# Mutations in a minibinder against a clostridial Uma2 family endonuclease

The target was a Uma2 family endonuclease from Clostridium, possibly a single domain of it.

Target sequence: MVMGISSMLYNFFKGSKCTPYSEQIEVIFKNDSEIYKFLPDVFVMCDDADKKGESFISAPKIVFEVVSPEHSDHDYFIKANIYQRFGVLEYNIVEQSGMVTQYVLKDGAYRTPKVLESTDEYISFVFPELKFNLKEIFL

Starting binder sequence: NLPELKTAEEFITVFKAMIAAPEKVSRKELMQIAGQLIRFSQLPPKEYEANQKELEALLKELMEAVKEAAKARAQ

This is the structural model for those sequences.
Amino acid sequence: MVMGISSMLYNFFKGSKCTPYSEQIEVIFKNDSEIYKFLPDVFVMCDDADKKGESFISAPKIVFEVVSPEHSDHDYFIKANIYQRFGVLEYNIVEQSGMVTQYVLKDGAYRTPKVLESTDEYISFVFPELKFNLKEIFL
Amino acid sequence: NLPELKTAEEFITVFKAMIAAPEKVSRKELMQIAGQLIRFSQLPPKEYEANQKELEALLKELMEAVKEAAKARAQ
Repeated sequence: MVMGISSMLYNFFKGSKCTPYSEQIEVIFKNDSEIYKFLPDVFVMCDDADKKGESFISAPKIVFEVVSPEHSDHDYFIKANIYQRFGVLEYNIVEQSGMVTQYVLKDGAYRTPKVLESTDEYISFVFPELKFNLKEIFL
Repeated sequence: NLPELKTAEEFITVFKAMIAAPEKVSRKELMQIAGQLIRFSQLPPKEYEANQKELEALLKELMEAVKEAAKARAQ
């Protein structure tokens, strides 16, 4: 599933100012009062991104997190709050069933998420031409 | 589809009702109500902050209860 998402993103962003990552790259979210360090499953950075050593210190434009049976749903809720506060424009929770919960940042807050079924088309909010049928990521 | 909740008391009421019958809560409904709470944490943040411990505890309890109900059906 991570490989399927990465393949779709790689093909879309080839030659653009943005790049997808899925290689266990650390993203650091820091402000005056808090710091979080995550390894998102798949994320997109553009040419305005900042790095410190091997880690990104900018918020990704898009994040995909693939649900693992070993993690609680509460962990994904915690991440959504952090991503919202730090300005991740689009956050996608991808389930093994193919269901996708899509958060979109508008006016400084995530809207009520769109919930896509495995038979639906995923369409990015940030990049409206980035779209694919969710069936395509299972292979 | 769930109506938009706007107060901490509305969230607490709905969470407790869902926890009381977790087998009736769909995965879609769970993710939608969790998403509404996430928005509520930013708009309006003061009421969320005043109730934060209870709201987060109830959501965690709901997520666990729905997961356990789904496991019981599959077995």

All structures and effects reported here were computed, not measured, and rest on how well a model predicted the two chains to fit together.

## R27→L/K28→N/L43→I

This variant underperformed the starting design, the initial baseline, by a wide margin in silico, and could not be placed reliably on the target. All three positions lay on the binder's second helix. R27 had formed salt bridges with target D73 and E95 and leaned on M99, while binder K28 and L43 had rested on target V115 and A109, respectively. Leucine cannot pair with carboxylates, which made the missing charge a plausible cause, although the mutations were not separated.

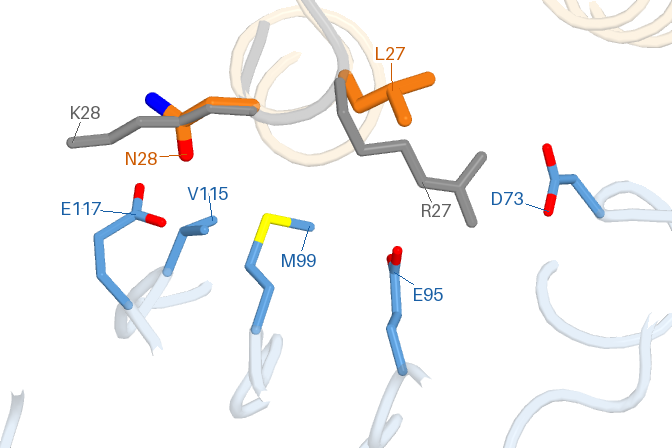
R27→L and K28→N, overlaid on the earlier design's pose near target D73, E95, M99, V115 and E117, with old side chains gray, new ones orange and target residues blue. These views use one predicted model apiece and draw its polar contacts as dashes; only those that persist from model to model count as bonds in the text.

## A34→F/Q42→E/L59→R

The combination was predicted to be harmful. Binder F34 packed against target F77, which alanine had only grazed, but L59 on the third helix gave up that same ring: as arginine it hydrogen-bonded to target H74 instead. Binder E42 kept the contact with target Q84 and lost the one with A109. The new interactions apparently did not compensate for the nonpolar packing surrendered.

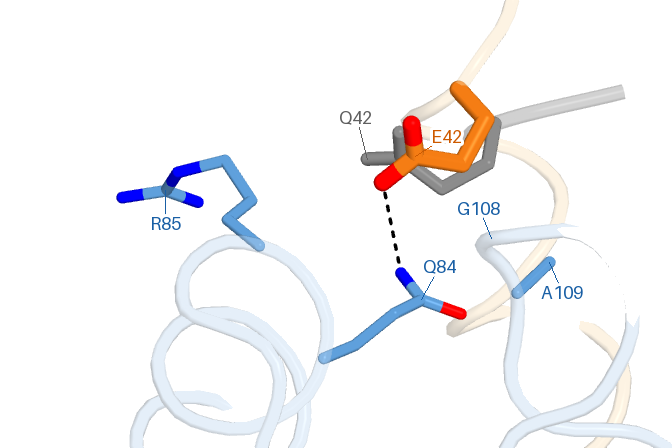
Q42→E beside target Q84, R85, G108 and A109.

## L30→A/Q32→E/I38→M

These mutations brought a predicted loss. Binder I38 had nestled among target F77, A80, Y103 and Y110, with a backbone hydrogen bond to Q84; methionine retained only A80. Binder A30 lost a marginal contact with target D73, and E32 settled against target V115. Elsewhere, binder A34 gained target F77, but L37, S41 and L43 lost their respective contacts with target F77, N81 and A109. A long, flexible methionine may have fitted the site poorly, though its effect was not isolated.

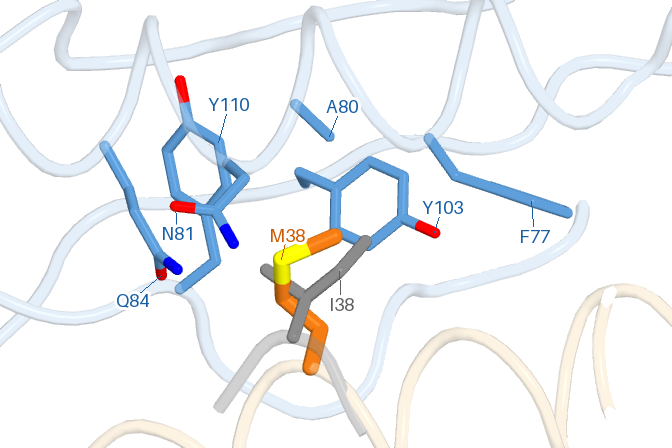
I38→M among target F77, A80, N81, Q84, Y103 and Y110.

## Q32→D

This single mutation caused a large predicted loss and left the binder's placement uncertain. Q32 had only brushed target T112, P113 and V115, so lost contacts did not explain the result. Glutamate here had still allowed a defined complex in the preceding variant, suggesting that charge alone was not responsible. Aspartate holds its charge closer to the backbone and is less favorable in helices, either of which might have mattered.

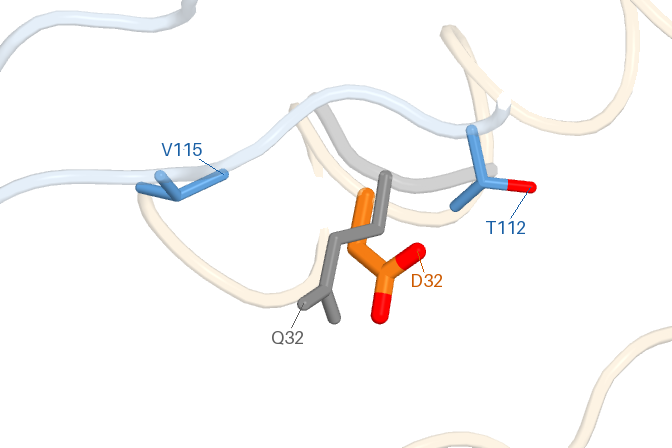
Q32→D near target T112 and V115.

## K28→Q

The variant underperformed the baseline in silico. Glutamine still lay against target V115, now joined by binder Q32. Farther along the helix, however, binder I38 lost its backbone hydrogen bond to target Q84, and both Q42 and L43 lost target A109. Removing the positive charge near target E117 may have shifted the helix, although no salt bridge had been seen there.

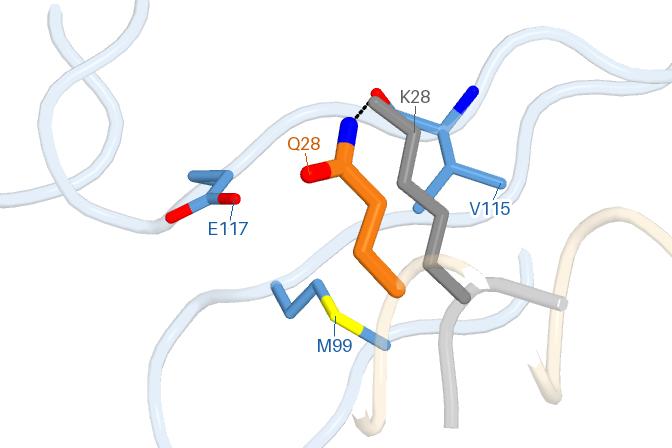
K28→Q near target M99, V115 and E117.

## I33→V

Shortening this side chain was predicted to be harmless, and the baseline was retained. Neither residue made lasting contact with the target, and valine preserved isoleucine's branched, nonpolar character.

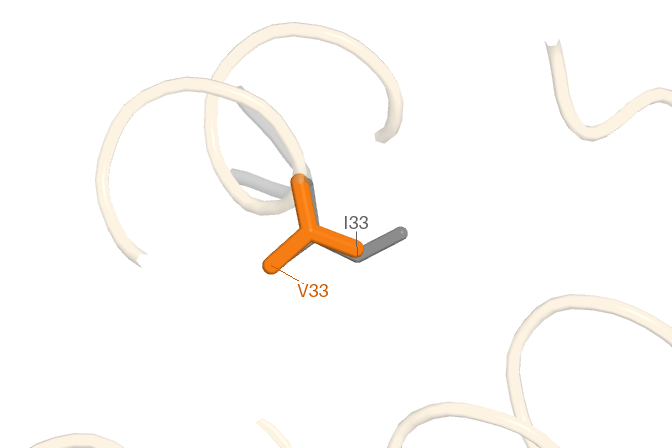
I33→V, with no target residue close enough to be drawn.

## I38→H

Histidine at this position was predicted to be very harmful, and no dependable binding arrangement emerged. Isoleucine had occupied a largely hydrophobic site formed by target F77, A80, Y103 and Y110. A rigid, polar ring probably matched neither its shape nor its chemistry. As the sole mutation, it showed directly how sensitive binder position 38 was.

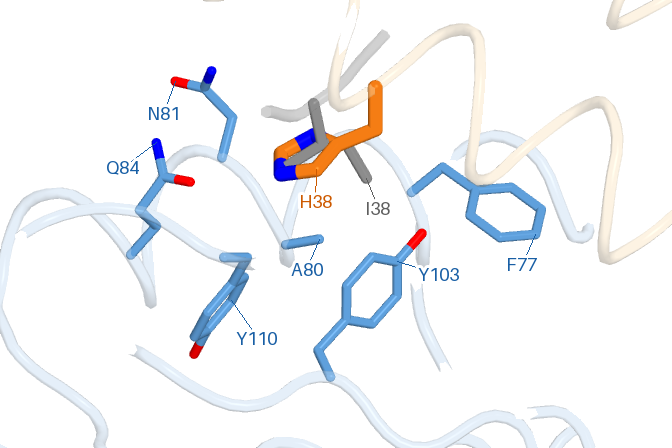
I38→H among target F77, A80, N81, Q84, Y103 and Y110.

## R27→E/E56→D/L59→M

A large predicted loss followed, with no trustworthy model of the complex. Binder E56 had only skimmed target H74 and F77, and L59 had packed on F77; both replacements were fairly conservative. Position 27, by contrast, now brought a negative charge to target D73 and E95, the former partners of arginine. Repulsion was the likeliest explanation, but the other mutations could have contributed.

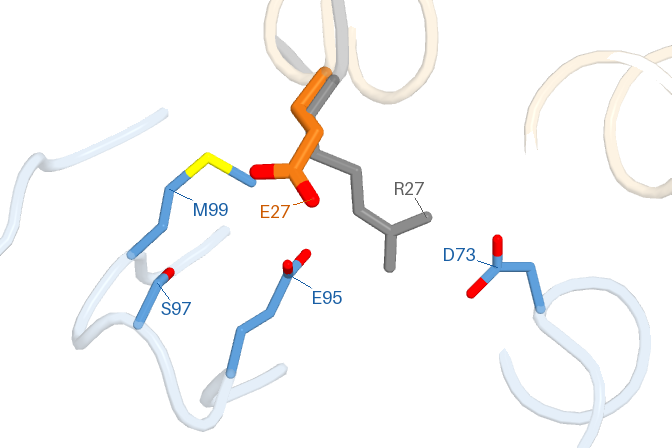
R27→E, overlaid on the earlier design's pose near target D73, E95, S97 and M99.

## R27→M/G35→A/Q42→Y

This variant also underperformed severely in silico and had no well-defined position on the target. Methionine could not reproduce the salt bridges of binder R27. Alanine added a methyl group where binder G35 had passed close to target Y103 and P113, and tyrosine introduced a bulky ring where Q42 had met target Q84 and A109. Lost charge, crowding or both could have been responsible.

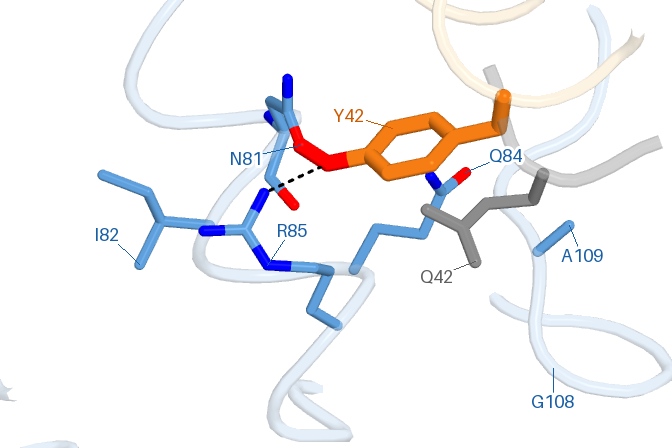
Q42→Y near target N81, I82, Q84, R85, G108 and A109.

## Q36→N/L37→A/I38→A

Together these mutations were predicted to be harmful. Binder N36 added a hydrogen bond to its existing partner, target T112, but A37 lost target F77, and A38 kept only target A80 and the backbone hydrogen bond to Q84. Binder M31 and A34 picked up target F77, and Q32 reached V115, while contacts with target T101, Q84 and A109 disappeared at binder M31, Q42 and L43. The paired alanines probably left the hydrophobic center underfilled.

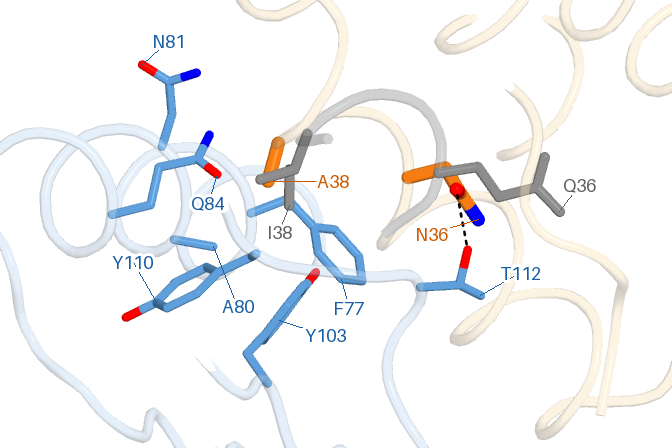
I38→A and Q36→N with target F77, A80, N81, Q84, Y103, Y110 and T112.

## M31→H/I33→V/I38→V

The variant outperformed the baseline by a wide margin in silico, and all three mutations were carried forward. Binder M31 had packed on target I93 and T101; histidine kept T101, exchanged I93 for M99 and hydrogen-bonded to E95, giving that carboxylate another polar partner. Binder V38 retained target F77, A80, Y103 and the backbone hydrogen bond, and traded packing on Y110 for N81 and Q84. Binder R39 also gained a hydrogen bond to the backbone of target Y110.

Valine, branched like isoleucine but smaller, may have let the helix sit more snugly. V33 still made no stable target contact and had been neutral alone, so the benefit probably came from H31, V38 or both.

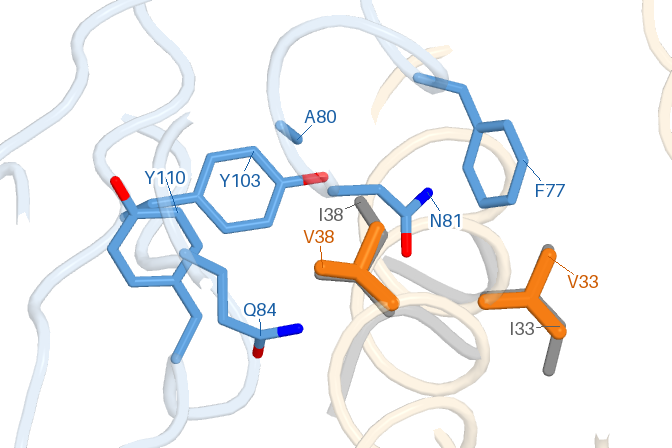
I38→V and I33→V, shown with target F77, A80, N81, Q84, Y103 and Y110.

## P44→N

This mutation yielded a further predicted gain and joined the baseline. Position 44 lay in the loop after the binder's second helix and had no persistent target contact before or after. Nearby, however, binder Q42 acquired a hydrogen bond to the backbone of target G108. Releasing proline's constraint may have allowed the end of the helix to adjust toward that target loop.

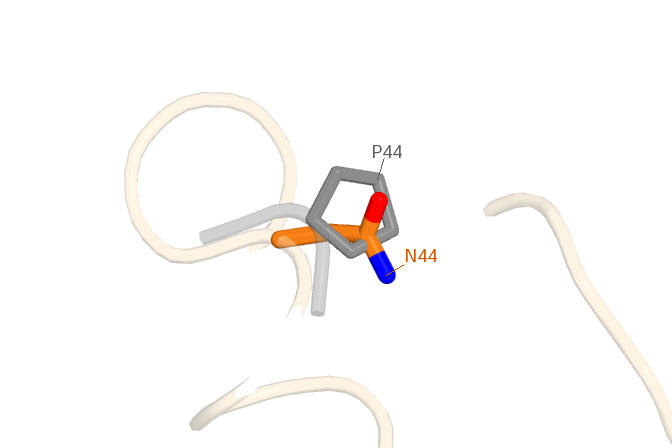
P44→N, with no target residue near enough to be shown.

## E56→D

The predicted effect was neutral, and the mutation was not kept. In the current baseline, binder E56 packed on target F77; the shorter aspartate hydrogen-bonded to target H74 instead, apparently an even exchange. This tolerance suggested that E56→D had not driven the earlier loss with R27→E/E56→D/L59→M, although the background differed.

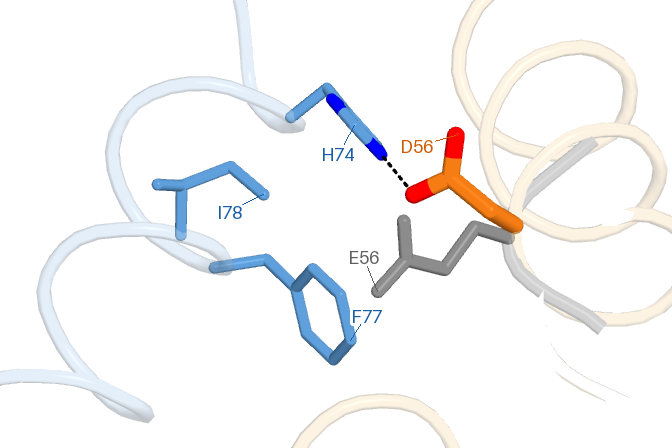
E56→D near target H74, F77 and I78.

## N1→Q

Exchanging one amide for another at the binder's N-terminus was predicted to be harmless, and the baseline stood. Neither side chain engaged the target consistently.

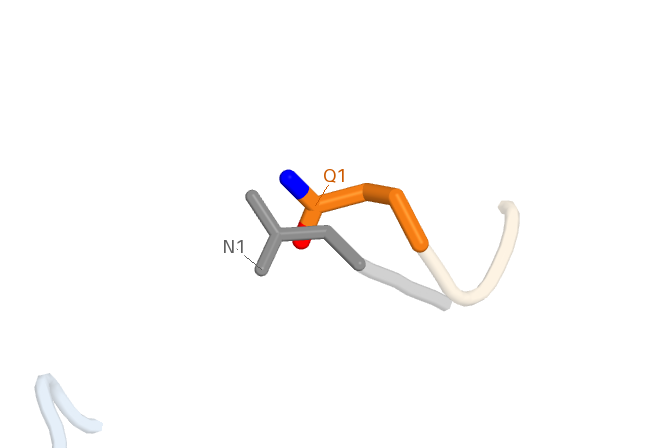
N1→Q, with no target residue within drawing range.

## G35→K/L37→I/L59→Y

The set was predicted to be strongly harmful, and the complex could no longer be modelled with confidence. Lysine put a long, charged side chain where binder G35 had just reached target Y103 and P113. Binder L37 and L59 had both packed on target F77, and their replacements altered branching and bulk around that ring. Crowding seemed plausible, but could not be assigned to one mutation.

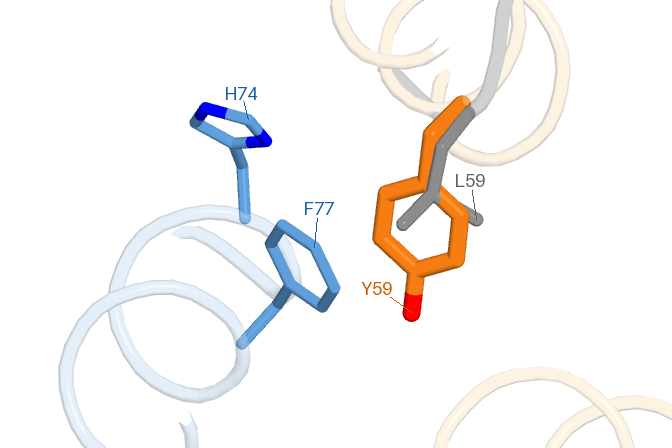
L59→Y, overlaid on the earlier design's pose beside target H74 and F77.

## R27→K

Lysine made no appreciable difference in silico, and arginine was retained. Binder K27 kept the salt bridge with target E95 and the packing on M99, but lost D73, while binder H31 lost target T101. Set against the variants carrying leucine, glutamate or methionine here, the result suggested that a positive charge mattered more than bridging both acids.

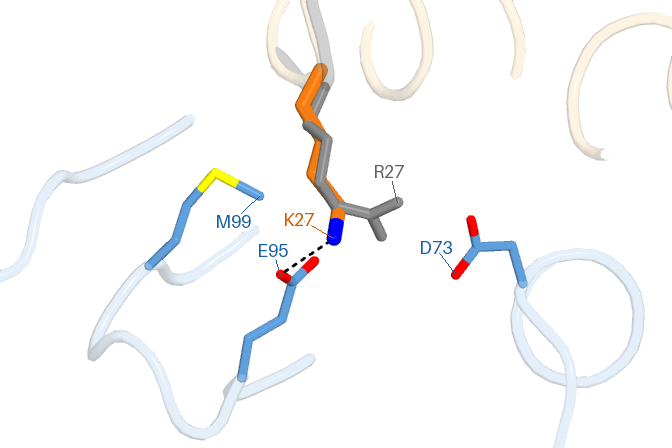
R27→K beside target D73, E95 and M99.

## The resulting design and the target's preferences

The best design carried M31→H/I33→V/I38→V/P44→N. It far outperformed the starting binder in silico, and its interface was predicted with confidence.

Final binder sequence: NLPELKTAEEFITVFKAMIAAPEKVSRKELHQVAGQLVRFSQLNPKEYEANQKELEALLKELMEAVKEAAKARAQ

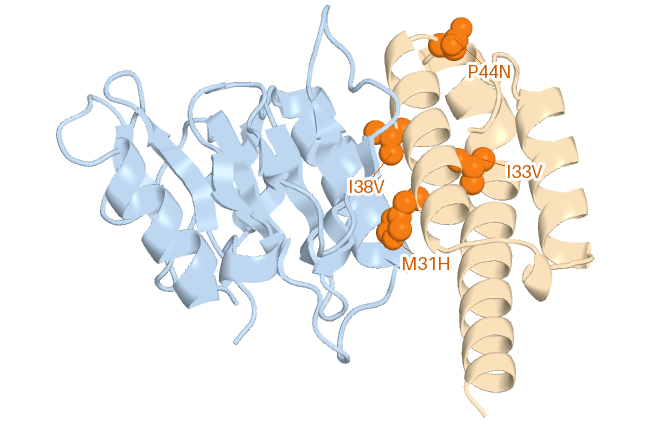
The whole final complex, with the target pale blue, the binder pale orange and side chains that differ from the start shown as orange spheres.

The predictions favored an interface carried by the binder's second helix. At one end, they favored arginine or lysine at position 27 facing target E95, and lysine over glutamine at 28 beside target V115. The best design added histidine at 31 as another partner for target E95. At the center, they favored a compact, branched hydrophobic residue at 38 against target F77, A80 and Y103, with binder L37 and L59 also covering F77. At the far end, binder R39, S41 and Q42 hydrogen-bonded to the target's Y110 backbone, N81 and G108 backbone, respectively, and asparagine was preferred to proline at binder position 44.

The clearest changes to avoid were aspartate at binder position 32 and histidine at 38. Less certainly, because they occurred only in combinations, the predictions disfavored removing the positive charge at 27, enlarging G35, placing methionine or alanine at 38, and replacing L37, Q42 or L59. Conservative changes at binder positions 1, 33 and 56 were predicted to be harmless.